Student: What is the starting design, and how does it sit?
The target, a phage head-tail connector protein from Eubacterium: MNESILETVAKAVGIGESYDHFNDELVMHINTVLMGLRQIGVGPSEPFLITDSTATWTNFLGDDKNYEAVKTYVCLRVRMLFDPPTSSTLADSMKNQIAEWEWRLNLEYECNKQKEGETNSGE
The starting minibinder, 69 residues long: SKEEREERIRQIIENGLILHKRVLEELGRADQAEKSLAFIAEELFEILSEASDEDVEILAELSTELANN

The two are predicted to dock like this:
């Protein structure tokens, strides 16, 4: 739970020792994806940024039970940005996975809003 | 304003492409740049188009700092 966000994503995209100084691009993509998640309701209500390996998943999520789903989504989204596949079949498969995870996260965080007593109903 | 938001998003995307070009050059993959840059620009735009104005401003500053390193 107290793992570095940057280190987790770097491992997930398959960066070896010769690539460890590519963190500038990873930092940019990670922050872009985290901002997208904030629009869904994932993470703190204030803007959250990482700049190096000191920021942890607990800093972003606290005790959120959806920890593994969020971690998986961030890794998948950043991988698409950092090392997009050259095969159109693989790219389509990854885009479908991203859409499915986004749908699941939107449902989960909409349900959490309703449990907290907030009502967004227009119905 | 809408025009300022659009310019910030453009800045973020341009900076992201600069950073990715650096990575491709380091990997010896500069010849693969055209397709991957277009793909990245498209994906960044999708994410950023739904972001708040505050988040866009923050990311524009960060991406500029990263690209200027």

Tutor: All structures and outcomes here are computed, and none is measured. The binder has three helices. The first lies by target Phe22, Glu25 and Met28, the second by target Arg77, Leu81 and Lys95, and the third along target Met28, Thr32 and Met35. Each candidate is compared with the reference, the best design so far.

Student: What about the binder swaps Asn15→Gly and Leu19→His? Asn15 grazes target Met28, and Leu19 packs against target Asp24, Glu25 and Met28.

Tutor: The modelled interaction gets much weaker. Neither new residue keeps contact with target Met28. Lost nonpolar packing may matter, as may glycine's tendency to loosen a helix.

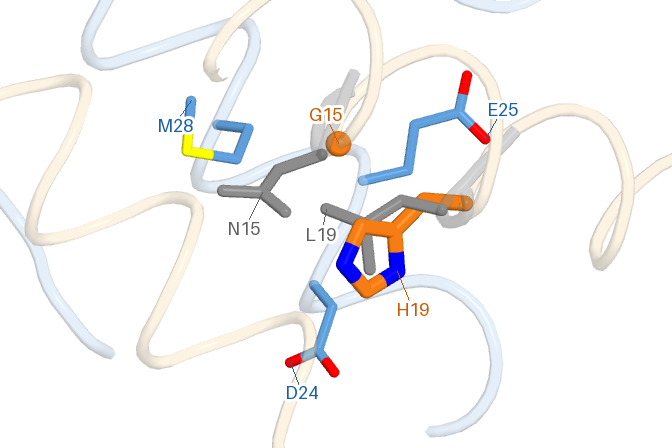
Leu19→His and Asn15→Gly by target Asp24, Glu25 and Met28, with old side chains gray, new ones orange and target residues blue. These views use one predicted model apiece and draw its polar contacts as dashes; the text goes by what most predictions agree on, which may be fewer bonds.

Student: And His20→Phe with Leu59→Glu? His20 hydrogen-bonds to target Glu25, while Leu59 rests on target Thr32 and Met35.

Tutor: The predicted effect is negative. Phe20 gives up that bond and meets target Pro84. Glu59 hydrogen-bonds to target Thr32, but probably pays for putting charge in a largely nonpolar patch.

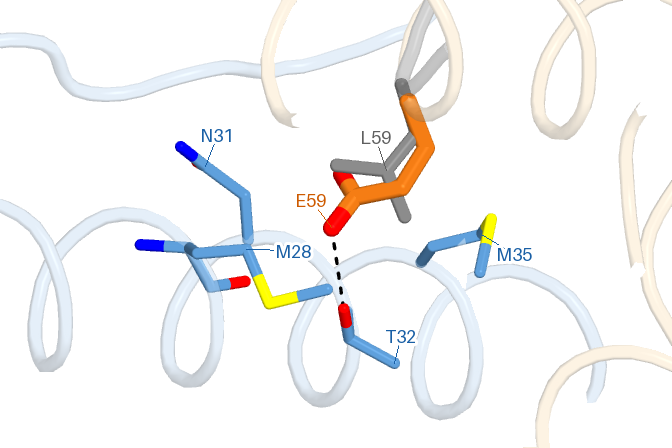
Leu59→Glu near target Met28, Asn31, Thr32 and Met35.

Student: Suppose those same leucines change differently, as Leu19→Tyr and Leu59→Val?

Tutor: That is computed to be strongly unfavorable. Tyr19 loses target Asp24, and the shorter Val59 no longer reaches target Thr32. Leucine's shape may suit both sites, though neither swap is isolated.

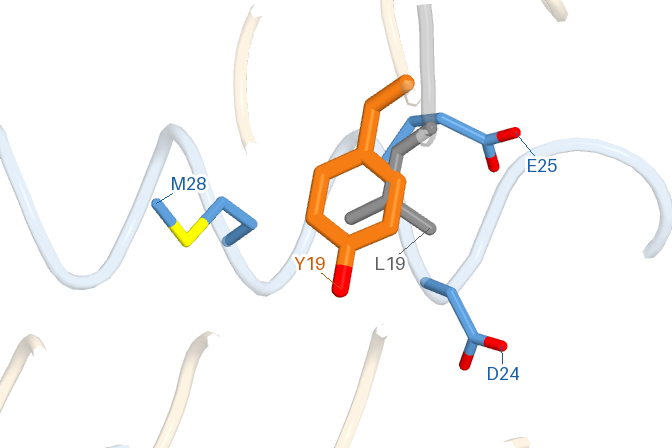
Leu19→Tyr beside target Asp24, Glu25 and Met28.

Student: How do Glu26→Leu and Glu43→Ser fare? Glu26 hydrogen-bonds to target His21, and Glu43 forms salt bridges with target Arg77 and Lys95.

Tutor: The prediction hardly moves, so the reference stays. Leu26 lies against target His21 and Phe22, while Ser43 only brushes target Leu81. Binder Glu42 picks up target Lys95, perhaps compensating.

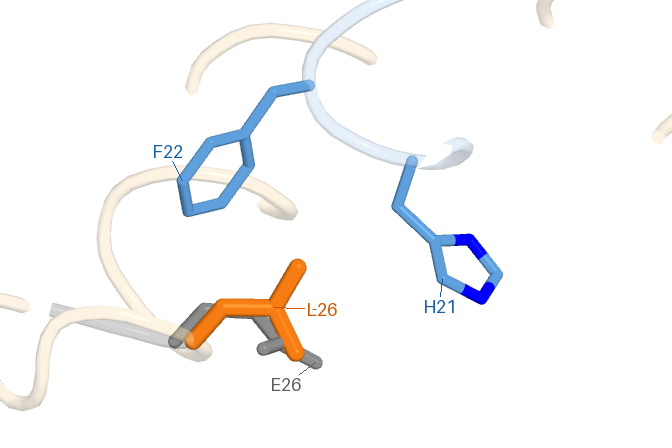
Glu26→Leu with target His21 and Phe22.

Student: What of Leu27→Phe and Phe39→Val? Leu27 touches target Tyr19 and Phe22, and Phe39 touches target Met80, Pro84 and Lys95.

Tutor: The predicted effect is neutral. Phe27 keeps target Phe22, Val39 keeps target Pro84, and binder Glu43 now meets target Met80. The ring at 39 seems dispensable.

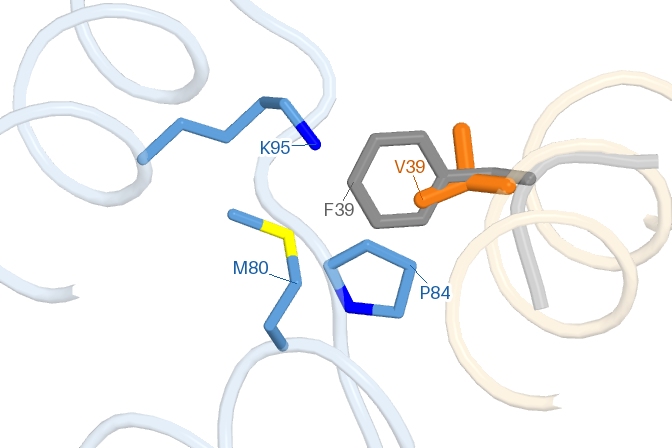
Phe39→Val near target Met80, Pro84 and Lys95.

Student: Consider Val23→Tyr with Ser36→Met. Val23 nestles among target Phe22, Glu25 and Phe82, and Ser36 skims target Pro84.

Tutor: Here the modelled interaction weakens. Tyr23 keeps the same neighbors and Met36 packs against target Pro84, but binder Asp55 loses its hydrogen bond to target Gln39. The added bulk may shift how the binder sits.

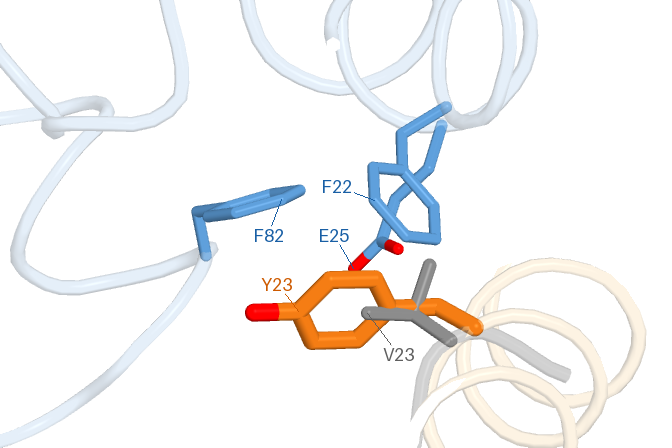
Val23→Tyr among target Phe22, Glu25 and Phe82.

Student: And Gly16→Ser with Leu48→Lys? Gly16 is just within reach of target Met28, and Leu48 leans on target Thr32.

Tutor: This pair is computed to be unfavorable. Ser16 adds little. Lys48 hydrogen-bonds to target Thr32 and touches Met35, while binder Ile58 and Leu59 lose some packing there. Charge may disturb this patch.

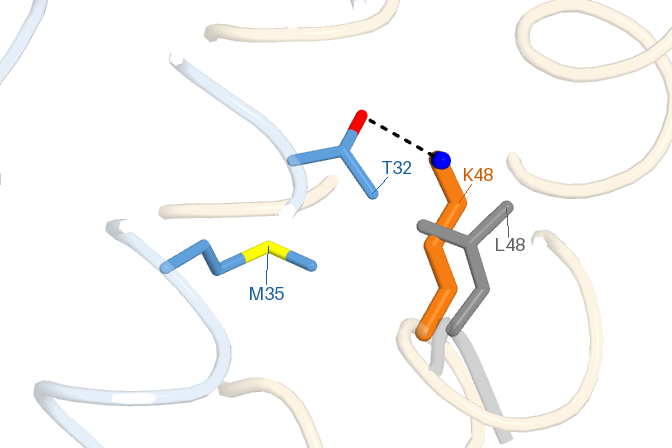
Leu48→Lys beside target Thr32 and Met35.

Student: What happens with Glu46→Met and Ile58→Leu? Glu46 grazes target Arg77, and Ile58 contacts target Met35, Pro47 and Leu49.

Tutor: The modelled interaction stays about level. Met46 finds no lasting partner, and Leu58 retains only target Pro47. The contacts don't explain why that loss is tolerated.

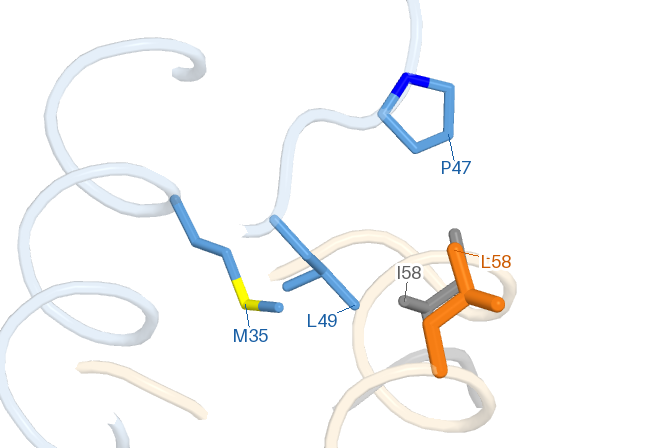
Ile58→Leu near target Met35, Pro47 and Leu49.

Student: What if Ile58→Leu comes with Glu43→Tyr, removing the salt bridges to target Arg77 and Lys95?

Tutor: There is little predicted change. Leu58 again holds only target Pro47, while Tyr43 spreads across target Thr32, Val33, Arg77 and Leu81. Since the serine candidate also holds level, those bridges appear replaceable.

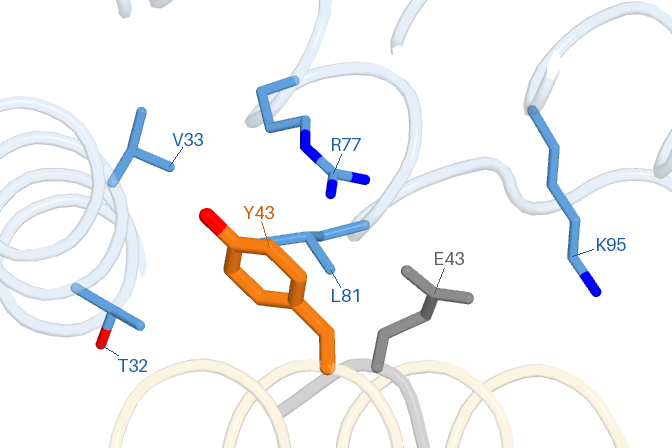
Glu43→Tyr with target Thr32, Val33, Arg77, Leu81 and Lys95.

Student: How about Leu44→Met and Glu46→Asp? Leu44 sits against target Leu81, and Glu46 only skims target Arg77.

Tutor: This computes as a draw. Met44 lightly touches target Met28 and Thr32, and Asp46 has no stable contact. Small gains elsewhere, such as binder Phe39 reaching target Pro85, may offset the lost packing.

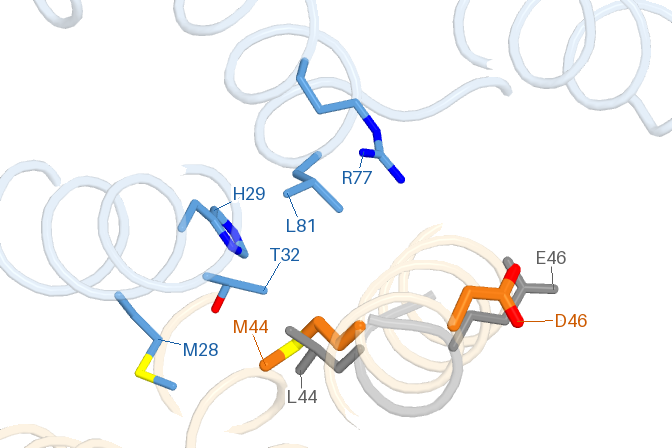
Leu44→Met and Glu46→Asp near target Met28, Thr32, Arg77 and Leu81.

Student: And Leu27→Arg with Phe39→Ile? Leu27 lies on target Tyr19 and Phe22, and Phe39 on target Met80, Pro84 and Lys95.

Tutor: The modelled interaction gets stronger, and this becomes the reference. Arg27 just reaches target Asp83, Ile39 rests on target Pro84, and binder Glu43 gains target Met80. The Phe27 and Val39 candidate shows similar packing without a gain, so arginine's charge near an acidic residue may help, but that is uncertain.

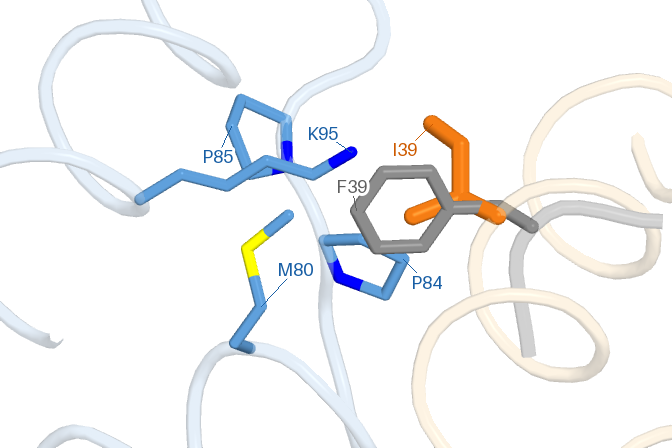
Phe39→Ile near target Met80, Pro84, Pro85 and Lys95.

Student: From there, what do Glu7→Ala and Ile39→Val do? Glu7 has no regular target contact, and Ile39 touches target Pro84.

Tutor: The predicted effect is negligible. Ala7 stays out of the interface and Val39 keeps target Pro84, suggesting that either branched side chain suffices.

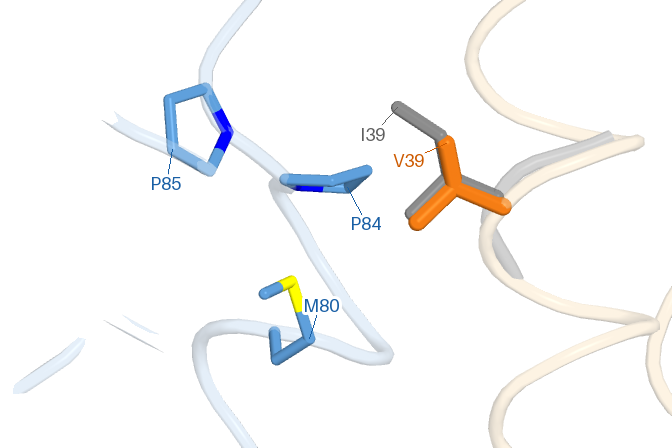
Ile39→Val beside target Met80, Pro84 and Pro85.

Student: What about Glu50→Arg and Ala51→Met? Both old residues only brush target Gln39.

Tutor: The predicted effect is positive, making this the reference. Arg50 forms a salt bridge with target Glu102, though it nears the like-charged target Arg77. Met51, in a binder loop, covers target Thr32, Met35 and Gln39, plausibly filling space that alanine leaves open. Either swap could contribute.

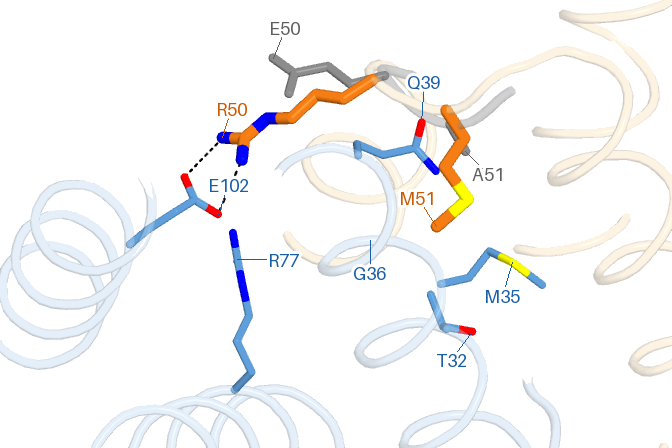
Ala51→Met and Glu50→Arg with target Thr32, Met35, Gln39, Arg77 and Glu102.

Student: And Leu48→Tyr with Arg50→Gln? Leu48 packs against target Thr32, and Arg50 has that bridge to target Glu102.

Tutor: The computed interaction is essentially unchanged. Tyr48 both packs on and hydrogen-bonds to target Thr32, while Gln50 merely grazes target Gln39. Losing the bridge also removes a repulsion, so the two may cancel, or tyrosine may compensate.

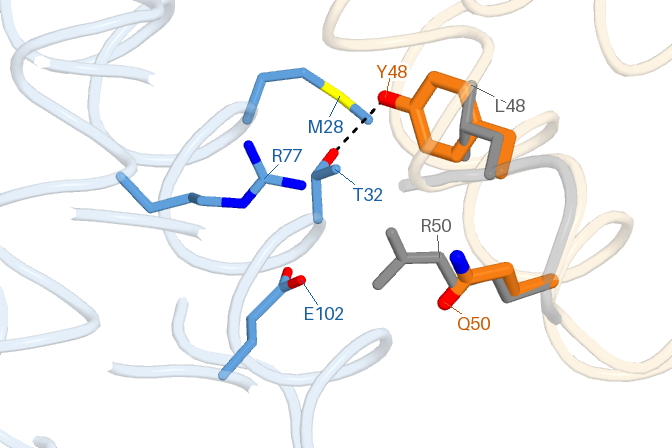
Leu48→Tyr and Arg50→Gln near target Met28, Thr32, Arg77 and Glu102.

Student: How do Glu26→Ile and Asn69→His compare? Glu26 rests on target His21, and Asn69 lightly touches target Asp24.

Tutor: They are computed to be neutral. Ile26 adds target Phe22, His69 hydrogen-bonds to target Asp24, and binder Arg27 and Arg29 pair with target Asp83. Such peripheral contacts may be too exposed to water to add much.

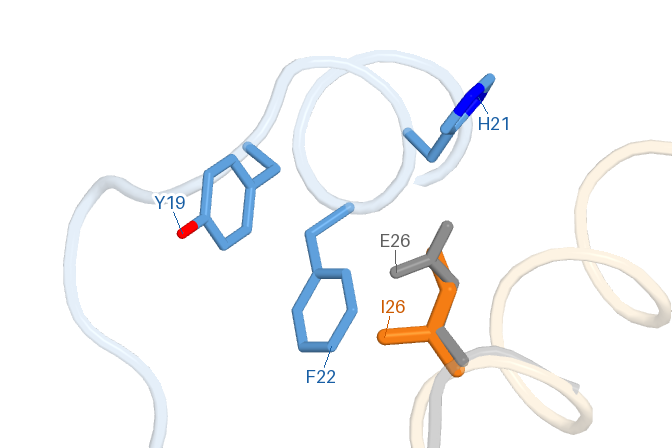
Glu26→Ile by target Tyr19, His21 and Phe22.

Student: What of Ile47→Phe and Met51→Gln? Ile47 contacts target Thr32 and Arg77, and Met51 covers target Thr32, Met35 and Gln39.

Tutor: The modelled interaction gets weaker. Phe47 adds target Val33, but Gln51 keeps only a hydrogen bond to target Gln39, and binder Leu59 and Leu62 lose target Met28. Methionine's packing is probably missed, although the larger ring could also crowd its neighbors.

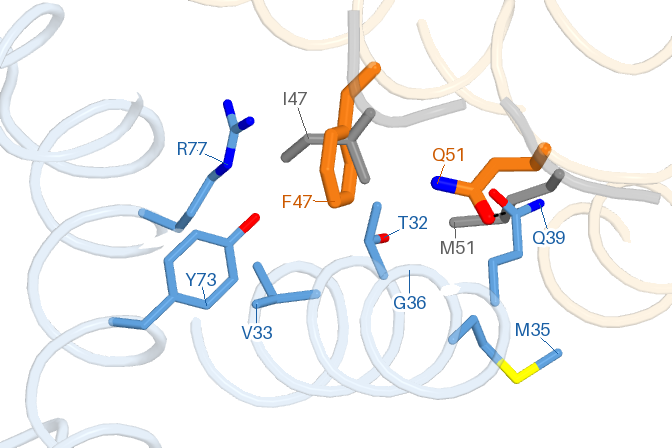
Ile47→Phe and Met51→Gln near target Thr32, Val33, Met35, Gln39 and Arg77.

Student: So which design is best overall?

Tutor: The one carrying Leu27→Arg, Phe39→Ile, Glu50→Arg and Ala51→Met. It is predicted to interact more strongly than the start, and its interface is modelled with confidence.
Its sequence: SKEEREERIRQIIENGLILHKRVLEERGRADQAEKSLAIIAEELFEILSRMSDEDVEILAELSTELANN

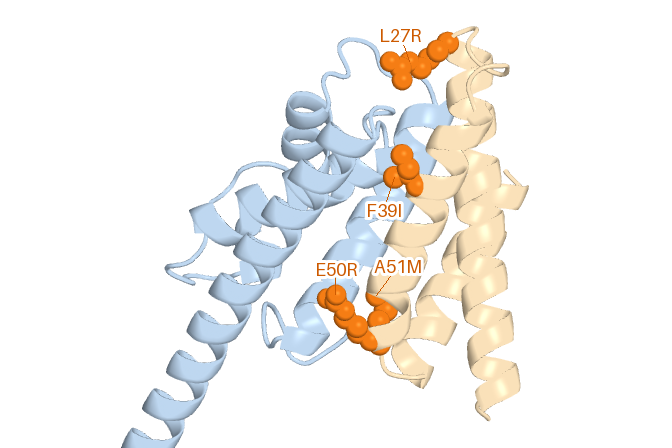
The whole final complex, with the target pale blue, the binder pale orange and the changed side chains as orange spheres.

Student: What does this target want from a binder?

Tutor: The predictions favor nonpolar cover over target Met28, Thr32 and Met35, supplied by binder Leu19, Ile47, Leu48, Met51 and Leu59. They also favor compact Val23 by target Phe22 and Phe82, His20 bonded to target Glu25, and isoleucine or valine at binder position 39 against target Pro84. Binder Arg27 may help, while positions 26, 43, 46, 50 and 58 look tolerant.

The things to avoid seem to be charge at binder positions 48 and 59, a shorter side chain at 59, rings at 19 and 23, and trading Met51's packing for a hydrogen bond. Because the swaps come in pairs, each single preference remains an inference.